The surface this nanobody covers is a patchwork of short helices, loops and a little strand, where aromatic rings sit among small alanines and acidic side chains. It belongs to a DUF4326 domain-containing protein. Every structure and binding outcome here is computed, not measured.

Target sequence: MPERIQLRRTKGWRKPAGAIVVARPTKWGNPFTVAGAIEAEYENPQRACVNHFRAWLEGADAYDDSYEIRGPRGRVNSYNRRWILEDLDELRGHDLACWCPLDQPCHADVLLEFANRGPLATTADPTPHERSKSDAALLPGRSRHDLPG

Starting nanobody: EVQLLESGGGEVQPGGSLRLSCAASGFTLSSYFMSWYRQAPGKQREWVSIIDLFGNTFYAESVKGRFTISRDNAKNTLYLQMSSLRAEDTAVYYCARLAPPSIGFTASGAHTYWGQGTLVTVKP

Computed backbone of the complex, before any changes:
């Protein structure tokens, strides 16, 4: 089962083989920064960043397709939701690495969910009683319900 | 054909209350960052309150604790409940659909749709 792993700077630590880094500045990075959420005075900045990232990937009209984020050394990187969605299968079946502690929300959890949705079903006419449901691989079917009221 | 129509303005005594409404048409209000702005005579338009897609609300310091932004998705209508009104709250109030955030969560004024405004006068 693919899982999120935490990047570490401790001596001797190595990223497991096959894990993909999804932190900025990779193309998988979350453009909704914790610093921005703190400045906007969100009560839970980490959760806010992940909520905005999810809504962004779901196509919410409130957002641009692309954001440019300046890093601490002045480099500017672009993050585009269409490119992420087009390339999602690159992440399927891989552990995803980010700096976030494992006990905190992380955009990598959204990417894990989206990339590992069940295989595309064969399009033969399904008969209801011949199909078993798998709850573990399915997301709620609608964008726009990622916001509790 | 995005339209925003404000109503509910009027004259009120200091310490009084008003509820402003903004009927939105041409788009789904809950899919956007929505805001109230105000402009007092001779001053620049200033931000009052924002509600995000998730229902989180934010207020300018001058109105915190006195004003409440809300929405009714079934009516596609934004509200501003104003209480403890003061003379300095006298202004034309505008409903706005904000342009997409440019970086992080910071609201931008660029490409914002505005209503015509509704006048609130707090008597001296």
């Amino acid at each position: 089962m693919p899982e999120r792993i935490q990047l570490r700077r401790t001596k001797g630590w190595r990223k497991p083989a096959g894990a993909i880094v999804v932190a900025r500045p990779t193309k998988w990075g979350n453009p909704f920064t914790v610093a921005g959420a703190i400045e906007a005075e969100y009560e839970n900045p980490q959760r806010a960043c992940v909520n905005h990232f999810r809504a962004w990937l779901e196509g919410a009209d409130a957002y641009d397709d692309s954001y440019e984020i300046r890093g601490p050394r002045g480099r500017v990187n672009s993050y585009n939701r269409r490119w992420i969605l087009e390339d999602l299968d690159e992440l399927r079946g891989h552990d995803l690495a980010c700096w976030c502690p494992l006990d905190q929300p992380c955009h990598a959890d959204v990417l894990l969910e989206f990339a590992n949705r069940g295989p595309l079903a064969t399009t033969a006419d399904p008969t209801p009683h011949e199909r078993s449901k798998s709850d573990a691989a399915l997301l709620p079917g609608r964008s726009r319900h990622d916001l509790p009221g | 054909e995005v339209q925003l129509l404000e109503s509910g303005g009027g004259e009120v005594q200091p310490g009084g209350s008003l509820r402003l409404s903004c009927a939105a048409s041409g788009f789904t209000l809950s899919s956007y960052f929505m805001s109230w702005y105000r402009q007092a005579p001779g001053k620049q338009r200033e931000w009052v309150s924002i509600i995000d897609l998730f229902g989180n609300t934010f207020y300018a310091e001058s109105v915190k604790g006195r004003f409440t932004i809300s929405r009714d998705n079934a009516k596609n209508t934004l509200y501003l409940q104003m209480s403890s009104l003061r003379a300095e709250d006298t202004a034309v109030y505008y409903c706005a659909r904000l342009a997409p955030p440019s970086i992080g969560f910071t609201a931008s004024g660029a490409h914002t749709y505005w209503g015509q405004g509704t006048l609130v006068t707090v008597k001296p």

Residues are numbered sequentially along each chain, not by an antibody scheme. Each step mutates the best design so far and is compared with it.

## Step 1: F54T

What does F54T do in the binder's CDR2 loop? Predicted binding is much weaker. Phe54 rests against target Asn51, whereas the threonine variant has no reliable placement. A small polar side chain probably cannot replace the ring's broad surface.

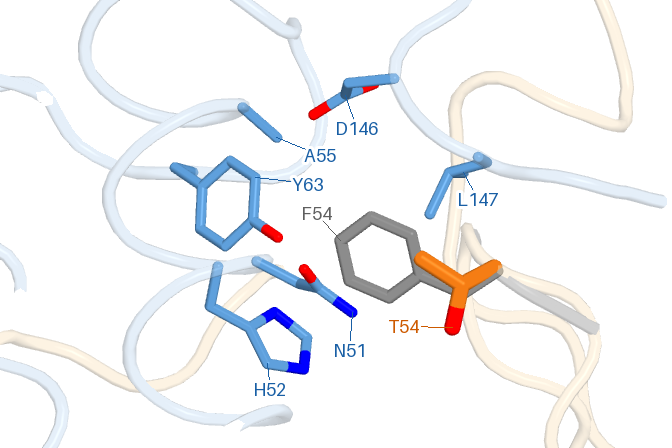
F54T overlaid on the earlier pose, with the old side chain gray, the new one orange, and target residues including Asn51, His52 and Ala55 blue. In every panel, a dashed line is a polar contact in that particular model; the discussion ignores those that don't recur across predictions.

## Step 2: F54Y

What if the ring stays, as in F54Y? This is also a predicted loss, though a smaller one. The variant's pose is uncertain, but the added hydroxyl may be awkward to accommodate beside target Asn51. Phe54 stays.

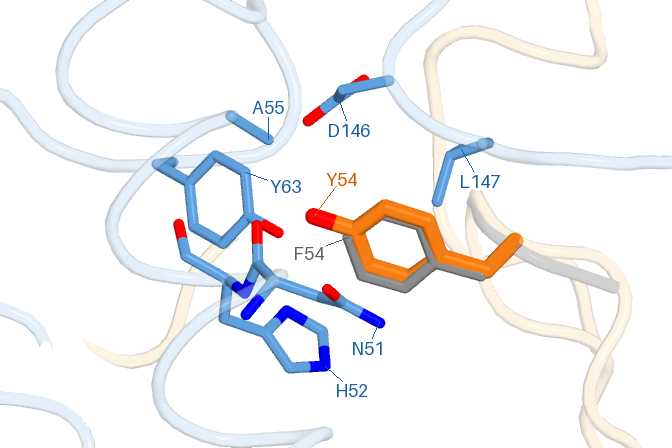
F54Y overlaid on the earlier pose, near target Asn51, His52 and Ala55.

## Step 3: P100Y

How does CDR3 respond to P100Y? Predicted binding is much stronger. Proline lies against target Ala62, Tyr63 and Asp64. In a shifted pose, tyrosine reaches target Phe32, His52, Tyr63 and Tyr67, and its backbone hydrogen-bonds to that of Ala62. A large ring seems well suited to this aromatic cluster, and P100Y is carried forward.

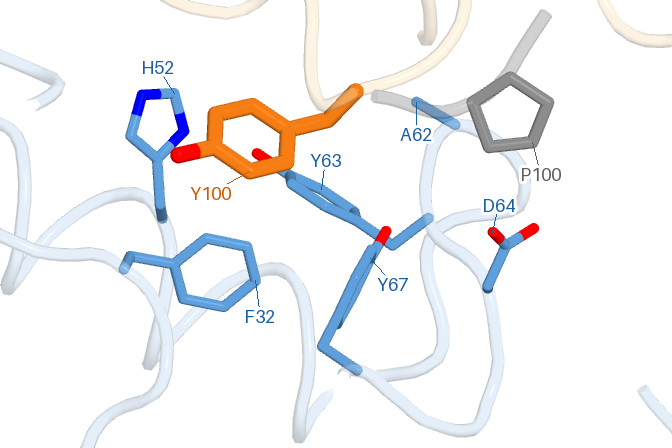
P100Y among target Phe32, His52, Ala62, Tyr63 and Tyr67.

## Step 4: S31M+D52I

What comes of S31M+D52I, in CDR1 and CDR2? The pair brings a large predicted loss. Binder Ser31 only grazes target Ala62, while binder Asp52 hydrogen-bonds to target Tyr42. Isoleucine's side chain cannot make that bond, a plausible cause, but with two mutations and no dependable pose the blame is unsettled.

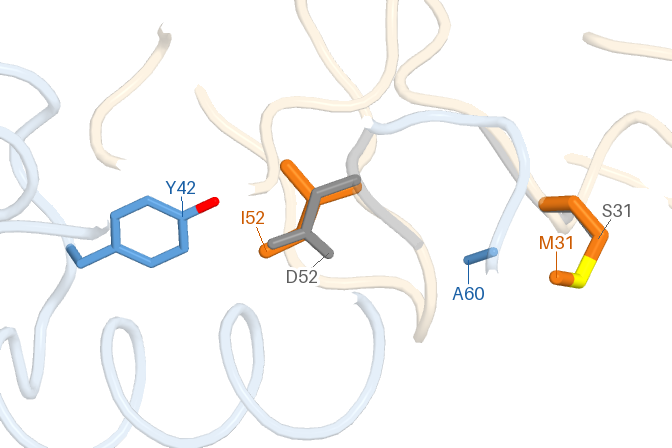
S31M+D52I overlaid on the earlier pose, with target Tyr42 and Ala60.

## Step 5: N56Y

Does CDR2 welcome another ring through N56Y? No, it is expected to hurt badly. Both asparagine and tyrosine lean on target Tyr42, and as the pose moves, binder Phe33 even picks up target Tyr63. These contacts do not explain the loss.

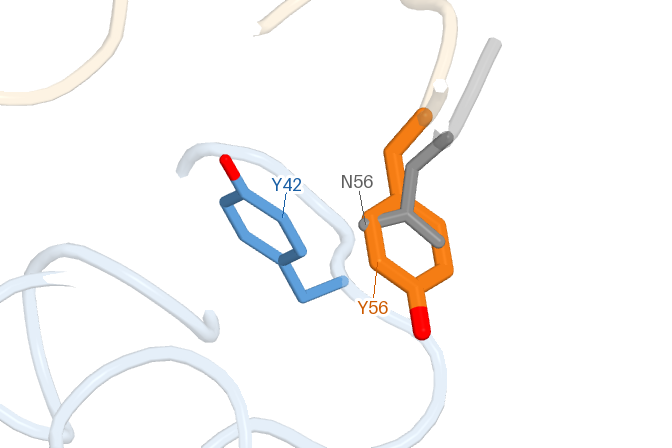
N56Y beside target Tyr42.

## Step 6: I103D

Does adding a charge to CDR3 with I103D matter? Predicted binding is essentially unchanged. The pose moves, but neither residue holds a lasting contact with the target, which may be why the swap is tolerated. The best design so far keeps Ile103.

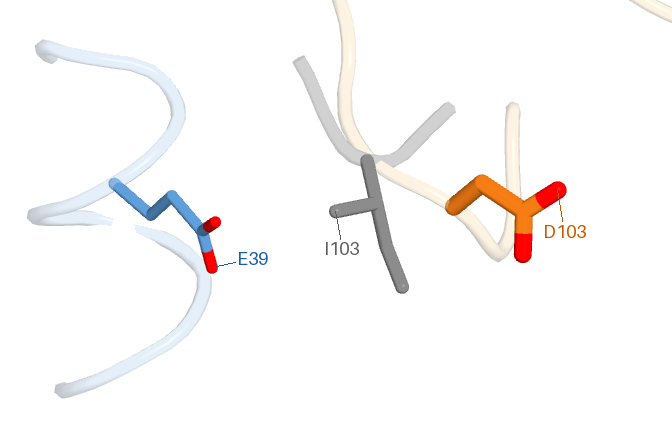
I103D near target Glu39.

## Step 7: F54L

Can leucine stand in for the CDR2 ring in F54L? No, predicted binding falls sharply. In the best design so far, Phe54 spans target Asn51, His52 and Ala55, while the leucine variant cannot be placed with confidence. Hydrophobicity alone seems insufficient on this helix.

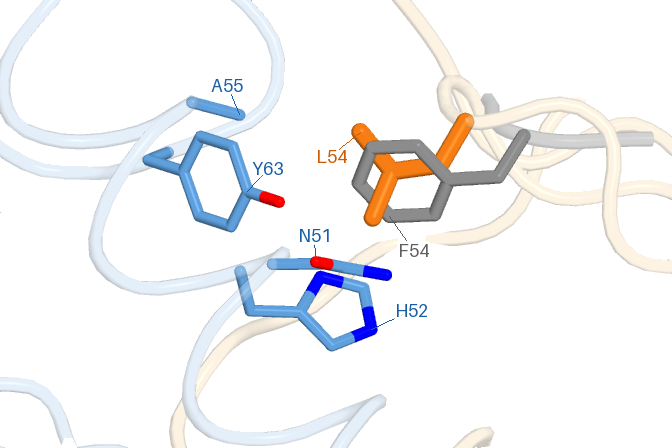
F54L with target Asn51, His52, Ala55 and Tyr63.

## Step 8: Y100R

How does a positive charge fare in CDR3 with Y100R? Predicted binding is weaker. Arginine keeps the backbone bond to target Ala62 and forms a salt bridge with Asp64, and the shifted pose brings binder Phe105 onto target Tyr42. However, tyrosine's contacts with the aromatic cluster vanish, and the charge pair apparently does not repay them.

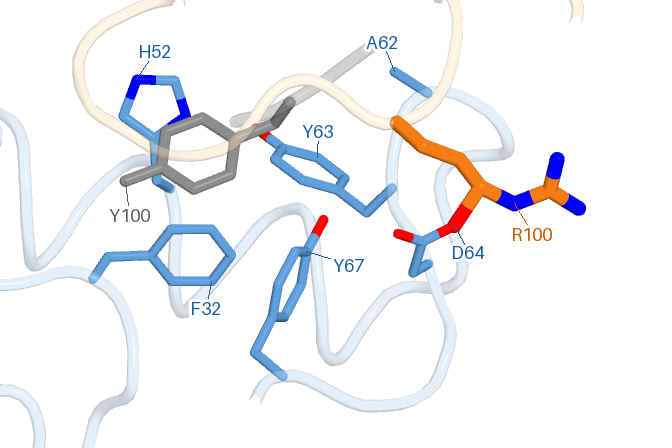
Y100R with target Phe32, His52, Tyr63, Asp64 and Tyr67.

## Step 9: L53M+F105M

What about two flexible methionines, L53M+F105M? Together they are expected to hurt. In CDR2, Leu53 touches target Ala62 and Tyr63, but Met53 keeps only Tyr63 in the altered pose. In CDR3, Phe105 meets target Ala40, while Met105 finds no stable partner. Either loss of packing could be responsible.

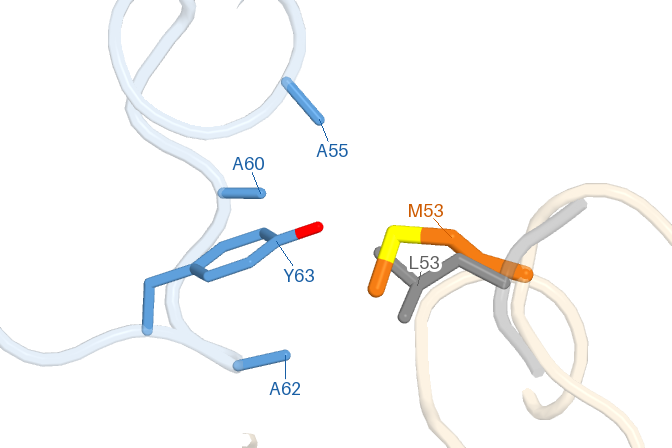
L53M near target Ala55, Ala60, Ala62 and Tyr63.

## Step 10: I103G

What happens when I103G removes a CDR3 side chain? The result is a predicted loss. The pose changes, yet neither residue consistently touches the target, so contacts offer no explanation. Since aspartate is tolerated here, glycine's extra backbone freedom may be the problem.

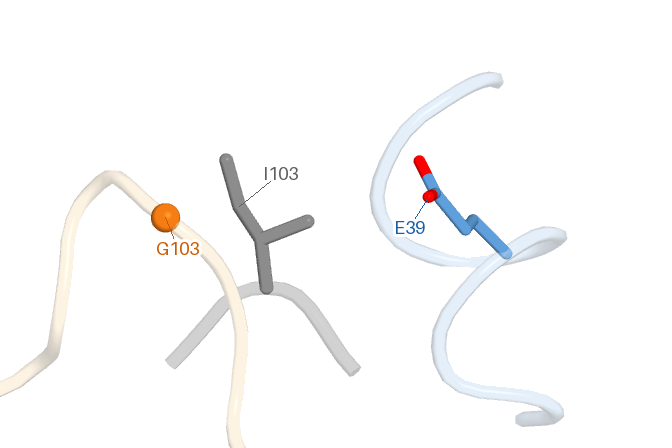
I103G near target Glu39.

## Step 11: F33L+F58L

How does F33L+F58L, trading rings for leucines in CDR1 and CDR2, turn out? Predicted binding is far weaker. Binder Phe33 normally sits against target His52, and binder Phe58 against target Tyr42. The variant has no trustworthy pose, suggesting that at least one of these ring pairings matters.

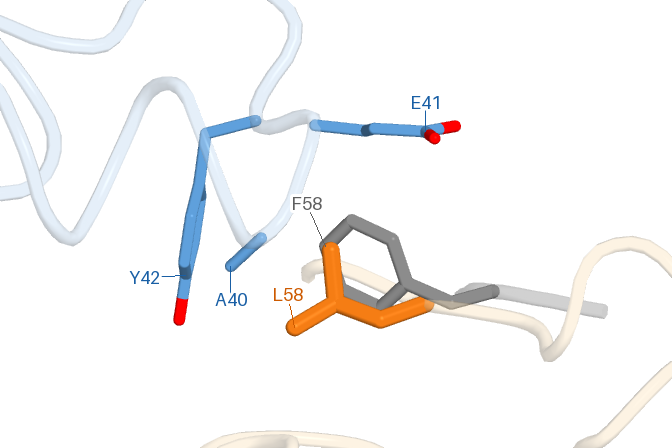
F58L beside target Ala40, Glu41 and Tyr42.

## Step 12: F54A+N56D

Where does F54A+N56D leave CDR2? It gives a large predicted loss. Binder Phe54 covers target Asn51, His52 and Ala55, and binder Asn56 meets target Tyr42, but the variant's placement is uncertain. Earlier steps suggest that removing the ring could be enough, leaving the effect of N56D unknown.

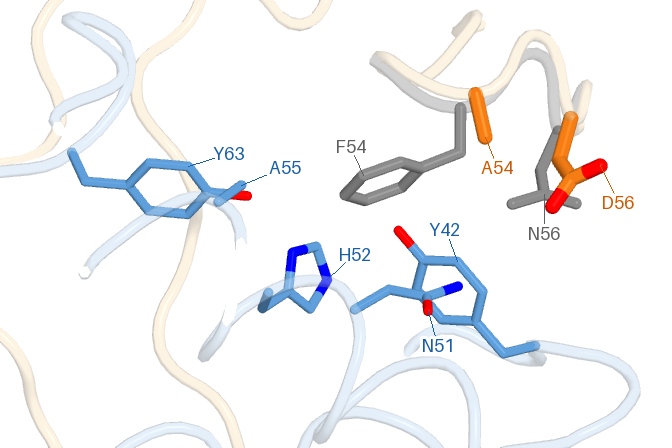
F54A+N56D overlaid on the earlier pose, with target Tyr42, Asn51, His52 and Ala55.

## Step 13: Y100I

Does a branched hydrophobic residue suit CDR3 in Y100I? No, it is expected to hurt greatly. Isoleucine makes a backbone hydrogen bond to target Tyr67 but gives up tyrosine's aromatic packing and its bond to target Ala62. As the pose adjusts, binder Asp52, Ser102 and Phe105 settle against target Tyr42, Tyr67 and Ala37 respectively, apparently without making up the difference.

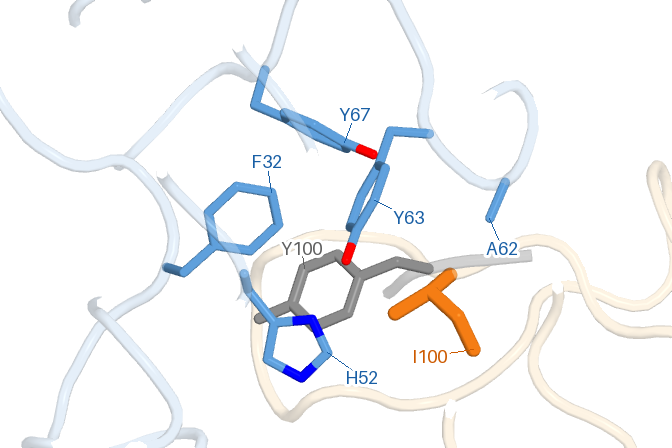
Y100I among target Phe32, His52, Ala62, Tyr63 and Tyr67.

## Step 14: Y100F

What if only the hydroxyl goes, with Y100F? Predicted binding weakens. Phenylalanine retains target Phe32, Tyr63, Tyr67 and the backbone bond to Ala62, but loses His52. Binder Phe105 gains target Tyr42 in the shifted pose. The hydroxyl may help seat the ring near the histidine, so tyrosine's advantage seems to go beyond aromaticity.

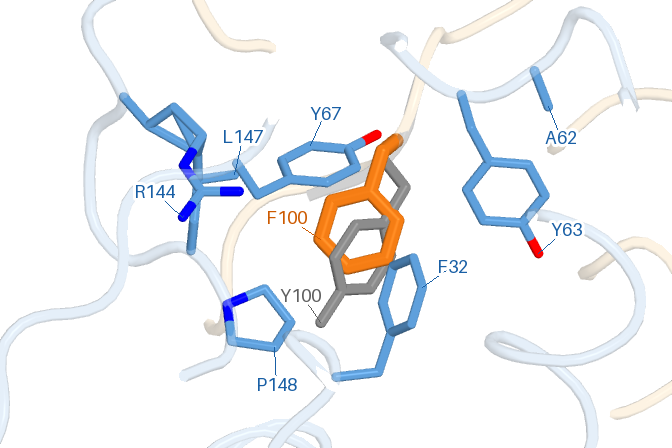
Y100F with target Phe32, Ala62, Tyr63 and Tyr67.

## Step 15: P101S

What follows from replacing the neighboring CDR3 proline through P101S? A predicted gain, and the mutation is kept. Proline only brushes target Tyr67, whereas serine sits against it. The pose rearranges, adding contacts from binder Phe33, Asp52 and Phe58 to target Tyr63, Tyr42 and Glu41 respectively. Binder Tyr100 gives up its packing on target Tyr67 and its backbone bond to Ala62. A less constrained loop may let the wider interface fit better.

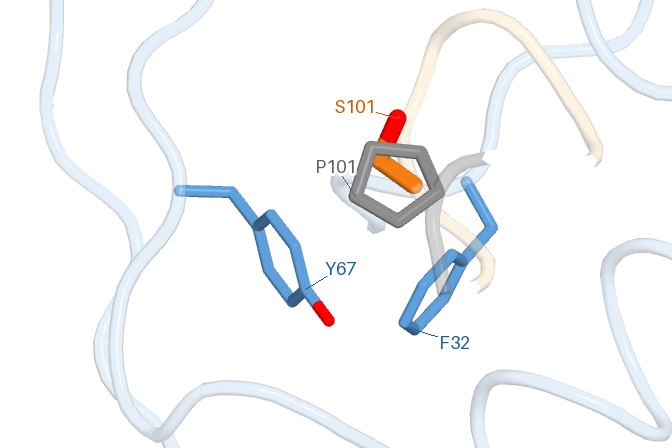
P101S near target Phe32 and Tyr67.

## Step 16: L53I+I103D

How does L53I+I103D play out across CDR2 and CDR3? Predicted binding is stronger, and both mutations are kept. Ile53 retains leucine's contact with target Tyr63 but drops Ala62, while binder position 103 just skims target Gly36 and Glu39 before and after. The contacts do not explain the gain. I103D alone is neutral in step 6, but that design lacks Ser101, so neither mutation can claim the credit.

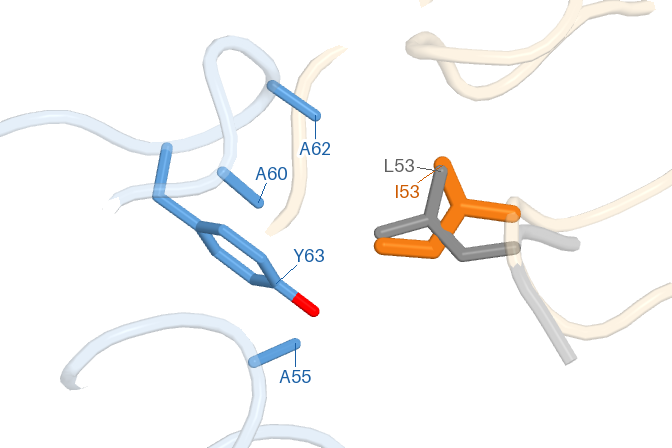
L53I near target Ala55, Ala60, Ala62 and Tyr63.

## What this target wants

The best design overall carries L53I+P100Y+P101S+I103D. Its interface is modelled with confidence, and its predicted binding is much stronger than that of the start.

Final nanobody: EVQLLESGGGEVQPGGSLRLSCAASGFTLSSYFMSWYRQAPGKQREWVSIIDIFGNTFYAESVKGRFTISRDNAKNTLYLQMSSLRAEDTAVYYCARLAYSSDGFTASGAHTYWGQGTLVTVKP

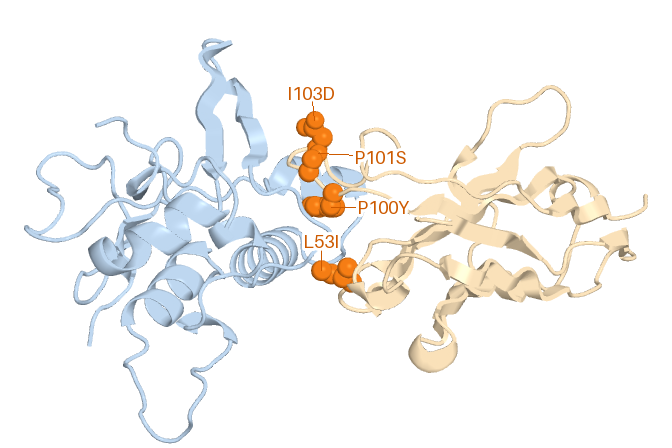
The final complex, with the target pale blue, the binder pale orange, and side chains that differ from the start as orange spheres.

The predictions favor two specific rings on the binder. Phe54 covers the target helix at Asn51, His52 and Ala55, and outranks tyrosine, leucine and threonine. Tyr100 outranks proline, arginine, isoleucine and phenylalanine, and in the final model it meets target Phe32, Tyr42 and His52.

Around them, binder Asp52 hydrogen-bonds to target Tyr42, which binder Asn56, Phe58 and Phe105 also touch, while binder Phe33 lies against target His52, Ala62 and Tyr63. The predictions favor keeping this mix of small polar residues and rings, although most are tested only in pairs. They also prefer serine to proline at binder position 101, and Ile53 together with Asp103.

The changes expected to hurt are removing the interface rings, placing a bulky tyrosine at binder position 56 or a glycine at 103, and trading the aromatic packing at 100 for a salt bridge.